Interviewer: The target is a phage antirepressor N-terminal domain-containing protein from Bacillaceae.

Target sequence: MTKQTIVDVPEQKVVAVEKQLVNFNGAEIMAVKANDEKIYVGVKWVCKGIGLSADQMRNERRKIQSDLVLNKGGSNLTLPTNSGIQEVLCIELNYLPLWLAKISITPNMRSNQ

Starting minibinder: MSKKKLTKKEKRRALLRIYAFFLSEMLEVVPKYLKGDFTKAEFEKEIKKIQKRMEKKLDEFEKFVDELEEEDEDEDD

Folding the sequences together gives this model.
Amino acid sequence: MTKQTIVDVPEQKVVAVEKQLVNFNGAEIMAVKANDEKIYVGVKWVCKGIGLSADQMRNERRKIQSDLVLNKGGSNLTLPTNSGIQEVLCIELNYLPLWLAKISITPNMRSNQ
Amino acid sequence: MSKKKLTKKEKRRALLRIYAFFLSEMLEVVPKYLKGDFTKAEFEKEIKKIQKRMEKKLDEFEKFVDELEEEDEDEDD
Repeated sequence: MTKQTIVDVPEQKVVAVEKQLVNFNGAEIMAVKANDEKIYVGVKWVCKGIGLSADQMRNERRKIQSDLVLNKGGSNLTLPTNSGIQEVLCIELNYLPLWLAKISITPNMRSNQ
Repeated sequence: MSKKKLTKKEKRRALLRIYAFFLSEMLEVVPKYLKGDFTKAEFEKEIKKIQKRMEKKLDEFEKFVDELEEEDEDEDD
């Protein structure tokens, strides 16, 4: 049985220190300034604002967490929400344009289907 | 045959590109406010200006789509 007296200090956890809501297309999108001085944006609210379905939202969350480039800007932050304090997948603002450009709306278009 | 009308998916993709552009512009104002470069009033003013530009772009897109549908119906009369 291994003991847990590990003394290495992990990297500082990214936590939100200040927030601002932006209303976009009827969705209240939460942006936060984190302790690393970067701006993060809640992924689920962006998805709502641009009109993604629940299945599309799930797919985009998975993409942010697994894509070799996008995952560098993804982080789970503990944020106050209408349902209480929750962990929310966020994306760093500098990665937002890349993620939006990669959102999957490109179905197979063979002969118009 | 003339230009084909946009499919639902093509319209959705075009709208997504418009949304992505303006959402990015709006969210770039957030750091200016949260880092103290803007007052709340300046932040709100910038957001409203971007919103108006987006509304204009969306209106232009709607007219473009309508023109494609009219050309498709009226060609060769």

Designer: All structures and changes in binding here are computed, and none is confirmed by measurement.

Interviewer: If the binder gets L23H+I47K+M54G, does predicted binding suffer?

Designer: Yes, badly. On the starting binder's first helix, L23 rests against target F24, I29 and V46. On its second, M54 meets target F24 and I47 grazes target V22. The variant has no reliable placement, perhaps because polar side chains and a helix-loosening glycine replace that greasy surface.

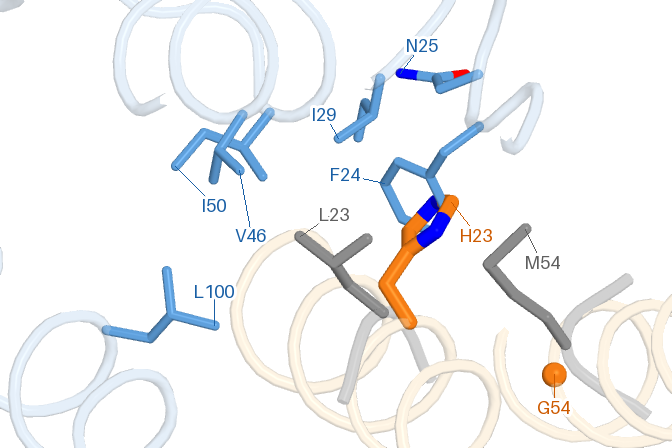
L23H and M54G overlaid on the earlier pose near target F24, I29 and V46, with old side chains gray, new ones orange and target residues blue. Throughout, dashed lines are the polar contacts of just the one model drawn; only those that persist from model to model count as bonds in the text.

Interviewer: True or false: L16M+L27W+K35R strengthens predicted binding.

Designer: False; it gets far weaker, with no dependable pose. Binder L16 normally contacts target I50, I103 and I105, binder L27 meets target V22, V41 and L96, and binder K35 only brushes target E37. Tryptophan may be too bulky, though its effect isn't isolated.

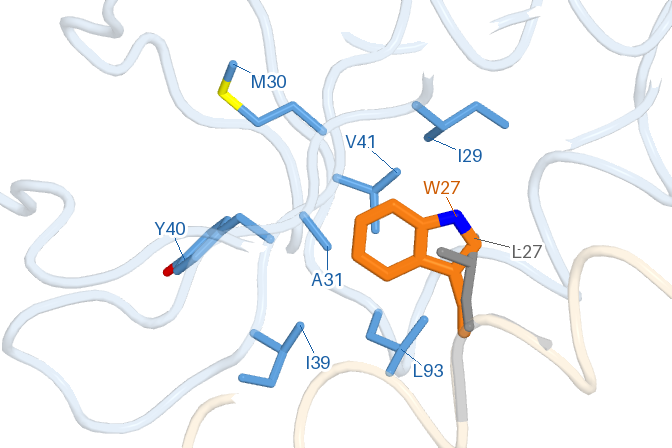
L27W overlaid on the earlier pose, near target I29, V41 and L93.

Interviewer: Up, down or flat: what is predicted for S24V+F43Y+D66A?

Designer: Up, and this becomes the baseline. Binder S24 hardly reaches target L96, P97 and L100, whereas valine settles against L96 and P97, plausibly a better match for that nonpolar helix. Binder Y43 keeps phenylalanine's contact with target Q20, and binder 66 has no lasting contact either way. Target Q20 also trades binder L34 for V30. No mutation can claim the gain alone.

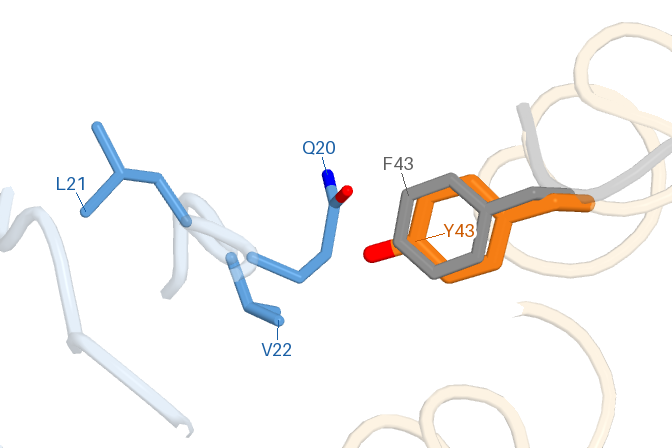
F43Y beside target Q20, L21 and V22.

Interviewer: Would M26S+V30M+Y33Q hurt binding in the model?

Designer: Yes, severely, and the pose becomes uncertain. These first-helix residues cover the target's strands: M26 on target V22 and F24, V30 on target Q20 and A31, and Y33 on target Q20. Serine offers less cover and methionine needs more room than valine, which may spoil the fit.

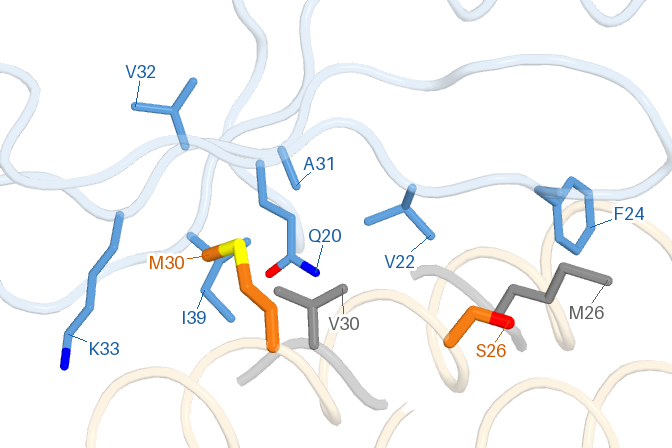
V30M and M26S near target Q20, V22, F24 and A31.

Interviewer: True or false: L16S+V30N+M54V improves computed binding.

Designer: False; it falls sharply, and no convincing complex forms. In the baseline, binder L16 touches target I50 and I105, binder V30 target Q20 and A31, and binder M54 target F24. Serine and valine shorten the reach while asparagine adds polarity, so lost packing is a reasonable guess.

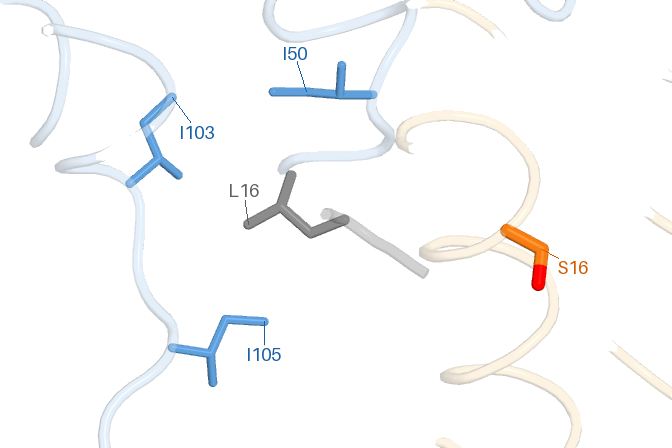
L16S overlaid on the earlier pose, beside target I50, I103 and I105.

Interviewer: Does Y19D+K35D+E62Y send predicted binding up, down or nowhere?

Designer: Up, so these carry forward too. Binder Y19 lies against target F24, N25 and I50. Aspartate gives up some of that packing but keeps the F24 contact and the hydrogen bond to N25. Binder 35, previously unengaged, forms a salt bridge with target K33, and binder 62 still has no stable partner. Replacing a like charge with an opposite one near that lysine may explain the gain.

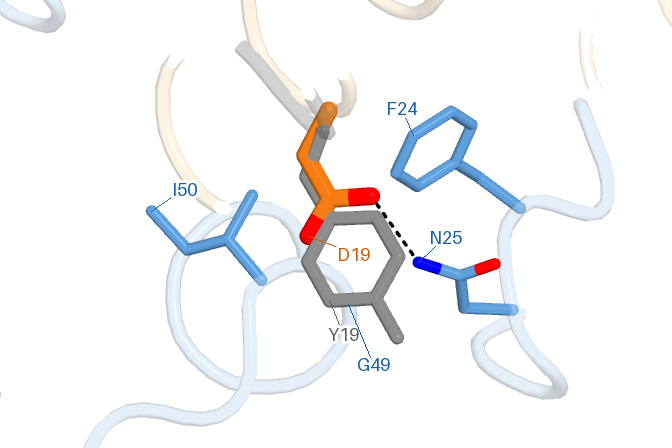
Y19D beside target F24, N25 and I50.

Interviewer: With L16M+L27W+E28L, is binding expected to suffer?

Designer: Yes, greatly. Binder L16 meets target I50, I103 and I105, binder L27 meets target V22 and V41, and binder E28 skims target L93. Afterward, no placement is trustworthy. L16M and L27W again lose together, which casts suspicion on the pair without separating them.

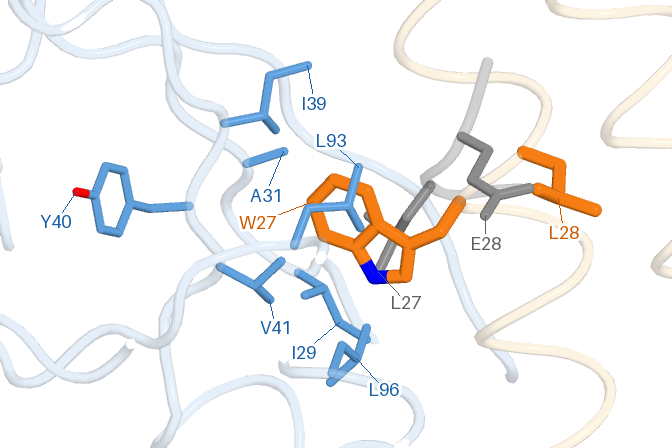
L27W and E28L near target I29, V41, L93 and L96.

Interviewer: True or false: K8Q+D19I+L27F tightens modelled binding.

Designer: False; it is much weaker. Binder F27 adds target I29, A31, L93 and L96 to leucine's partners. Binder I19 touches target F24 and I50 but loses the N25 hydrogen bond, and binder 8 loses its faint touch on target P107 and N108. Binder Q51 gains a hydrogen bond to target N23's backbone, while binder L16 leaves target I105 and binder L23 shifts from target I29 and V46 to L100. The ring may be displacing its neighbours, so extra contacts needn't mean a better fit.

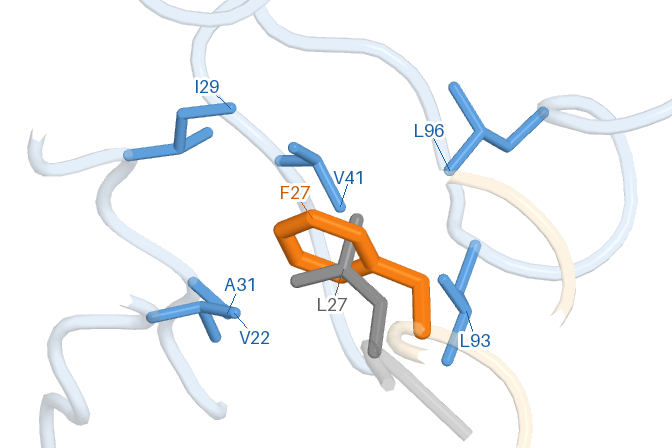
L27F among target V22, I29, A31, V41, L93 and L96.

Interviewer: Up, down or flat for R13K+L27V+Q51K in the predictions?

Designer: Flat, so the baseline stays. Binder K13 contacts target I105 as arginine does, and binder 51 still only grazes target N23. Binder V27 exchanges target V22 and V41 for L93 and L96, suggesting that this hydrophobic site tolerates a smaller aliphatic residue.

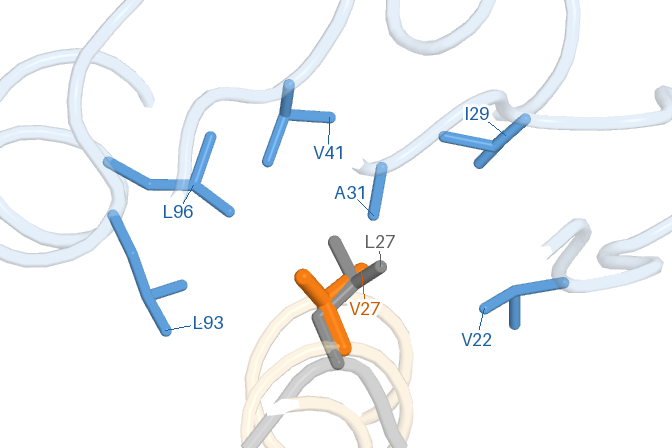
L27V near target V22, V41, L93 and L96.

Interviewer: If the binder takes L23F+L27V+Y33S, does computed binding suffer?

Designer: Yes, heavily, and it can't be placed reliably. Since L27V is tolerated in the previous round, suspicion falls on the others. Phenylalanine may crowd binder L23's spot against target F24, I29 and V46, and serine may fall short of target Q20, which binder Y33 reaches.

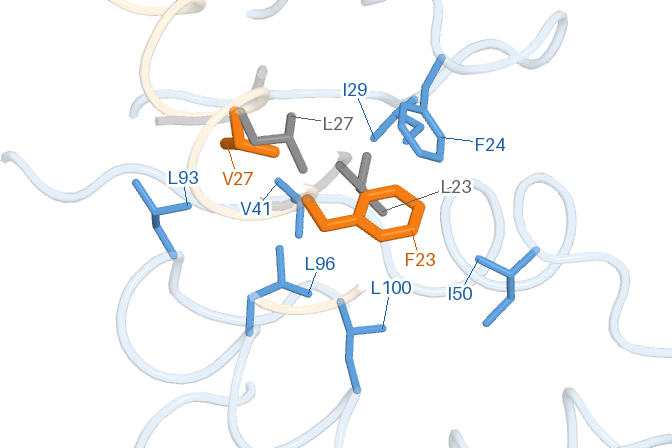
L23F and L27V near target F24, I29, V41 and L96.

Interviewer: True or false: L23I+L27R+Y43W is predicted to bind better.

Designer: False; far worse, with no credible pose. Arginine would put a charge where binder L27 meets target V22 and V41, a likely cost. But isoleucine also reshapes binder 23 beside target F24, and tryptophan enlarges binder 43 beside target Q20.

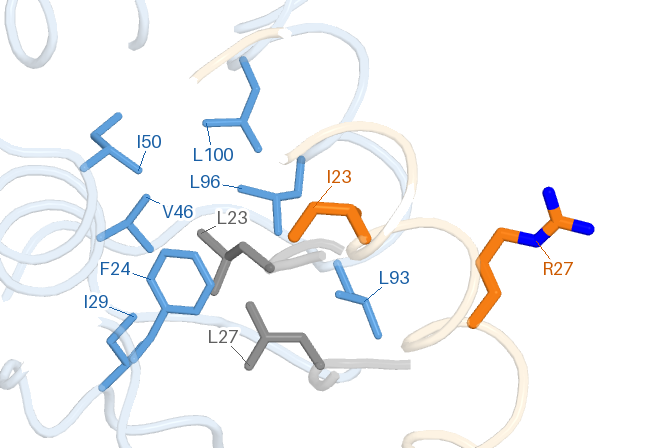
L23I and L27R overlaid on the earlier pose, near target F24, I29 and L96.

Interviewer: Which way does F22Q+L23F+M26W move modelled binding: up, down or flat?

Designer: Far down, leaving the pose unresolved. All three binder residues border target F24: F22 lightly, L23 and M26 closely, with M26 also on target V22. Two large rings a helical turn apart may overfill that space.

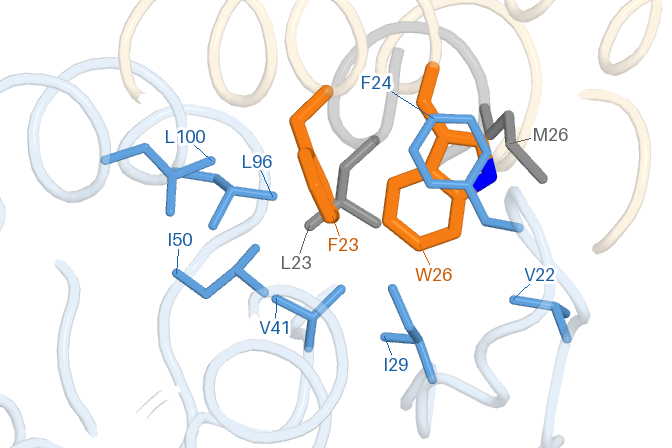
L23F and M26W around target V22, F24 and I29.

Interviewer: Would L23I+L27Y+E28A harm predicted binding?

Designer: Yes, considerably, and again no pose is dependable. Tyrosine brings bulk and a hydroxyl to binder L27's place by target V22 and V41, and every aromatic tried there accompanies a large loss. Still, altering binder L23 by target F24, or E28 at the edge of target L93, could contribute.

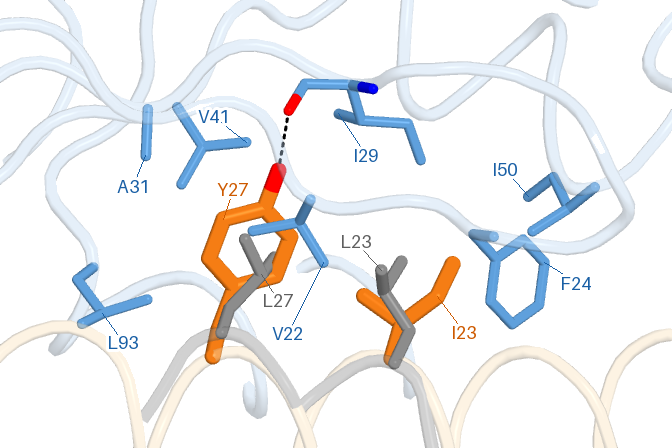
L27Y and L23I near target V22, F24, I29 and V41.

Interviewer: True or false: K9R+Y33R+M54H raises computed affinity.

Designer: False; it is essentially unchanged, and the baseline stands. Binder 9 loses its contact with target I105. Binder R33 only brushes target Q20, which regains binder L34. Binder H54 leans on target F24 as methionine does, so a ring can apparently serve there.

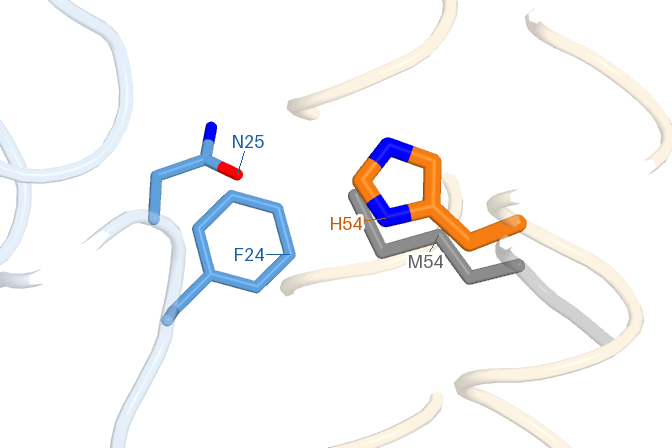
M54H beside target F24 and N25.

Interviewer: Up, down or flat: what is expected of A20I+L34D+Y43W?

Designer: Steeply down, with no reliable complex. Binder L34 lies against target E18, so aspartate could be repelled. Isoleucine may not fit where binder A20 meets target L100, and tryptophan again replaces binder Y43 beside target Q20. Any of these could matter.

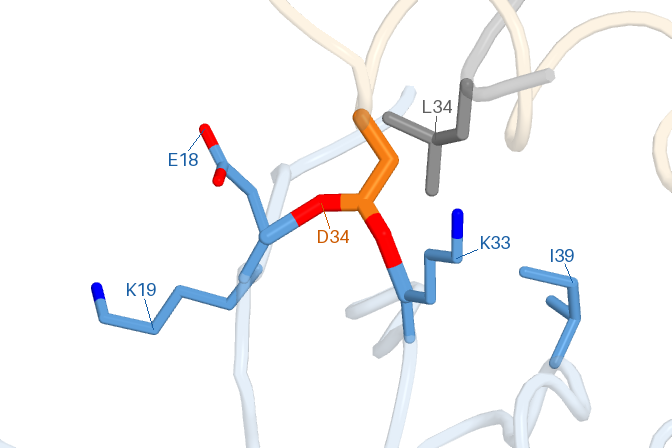
L34D near target E18, K19, K33 and I39.

Interviewer: Does K9W+L23K+E28I make binding suffer in the model?

Designer: Yes, a great deal, and the binder's position is uncertain. Lysine at binder 23 would face the nonpolar target F24, I29 and V46, probably an expensive place for a charge. The changes to binder K9, by target I105, and binder E28, by target L93, aren't ruled out.

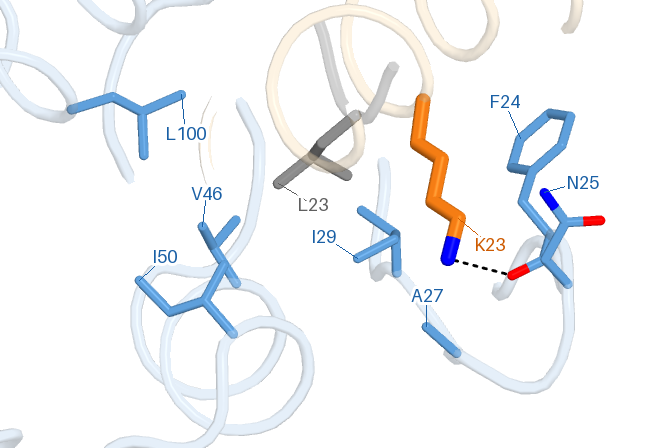
L23K near target F24, I29, V46 and I50.

Interviewer: True or false: L16H+L23V+P31A strengthens predicted binding.

Designer: True, it improves, making a new baseline. Binder H16 lets go of target I50, keeps I103 and I105, and hydrogen-bonds to target L100's backbone. Binder V23 retains only target F24, and binder A31 keeps target I39 but loses L93. Elsewhere, binder D19 gains target I50, binder F22 closes on target F24, and binder V30 moves from target A31 to V22, which binder L27 leaves. The hydrogen bond may help, as may removing a helix-disrupting proline, but neither is isolated.

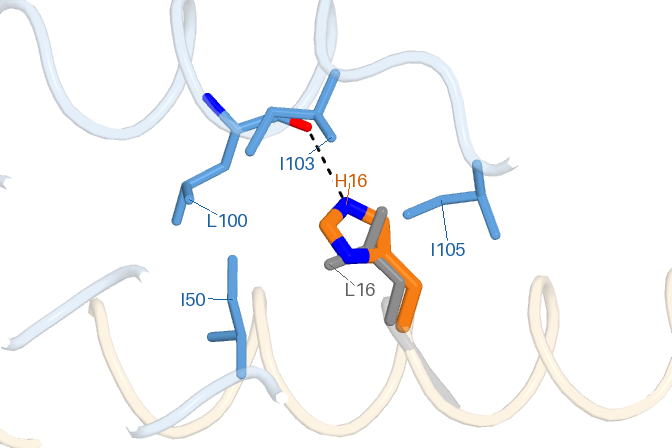
L16H beside target I50, L100, I103 and I105.

Interviewer: Which design comes out best overall?

Designer: That last one, carrying S24V+F43Y+D66A, Y19D+K35D+E62Y and L16H+L23V+P31A. It is predicted to bind far better than the start, with a confidently modelled interface.

Final sequence: MSKKKLTKKEKRRALHRIDAFFVVEMLEVVAKYLDGDFTKAEYEKEIKKIQKRMEKKLDEFYKFVAELEEEDEDEDD

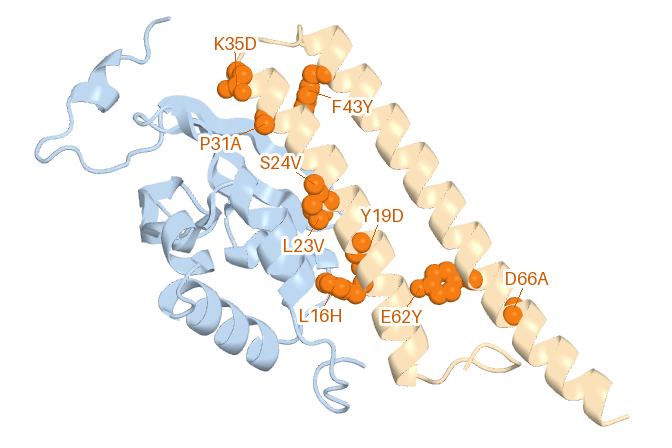
The whole final complex, with the target pale blue, the binder pale orange and side chains that differ from the start as orange spheres.

Interviewer: What does this target want from a binder?

Designer: The predictions favor a helix with a closely fitted, mostly nonpolar face. Binder F22, V23 and M26 gather around target F24, helped by M54 from the second helix. Small binder residues A20 and V24 meet target L100, L96 and P97. Leucine at binder 27 contacts target I29 and V41, and valine seems tolerable there. Binder V30, A31, L34, Y43 and I47 cover the strands around target Q20, V22 and I39.

They also favor polar groups with partners. Binder R12 and H16 hydrogen-bond to the backbone of target I50 and L100, binder D19 to target N25, and binder D35 pairs with target K33.

They disfavor aromatics or positive charges at binder 23 and 27, and possibly tryptophan at 43 or an acid at 34. Even isoleucine at 23 appears only in losing variants. Because the mutations always come in groups, these preferences remain inferences.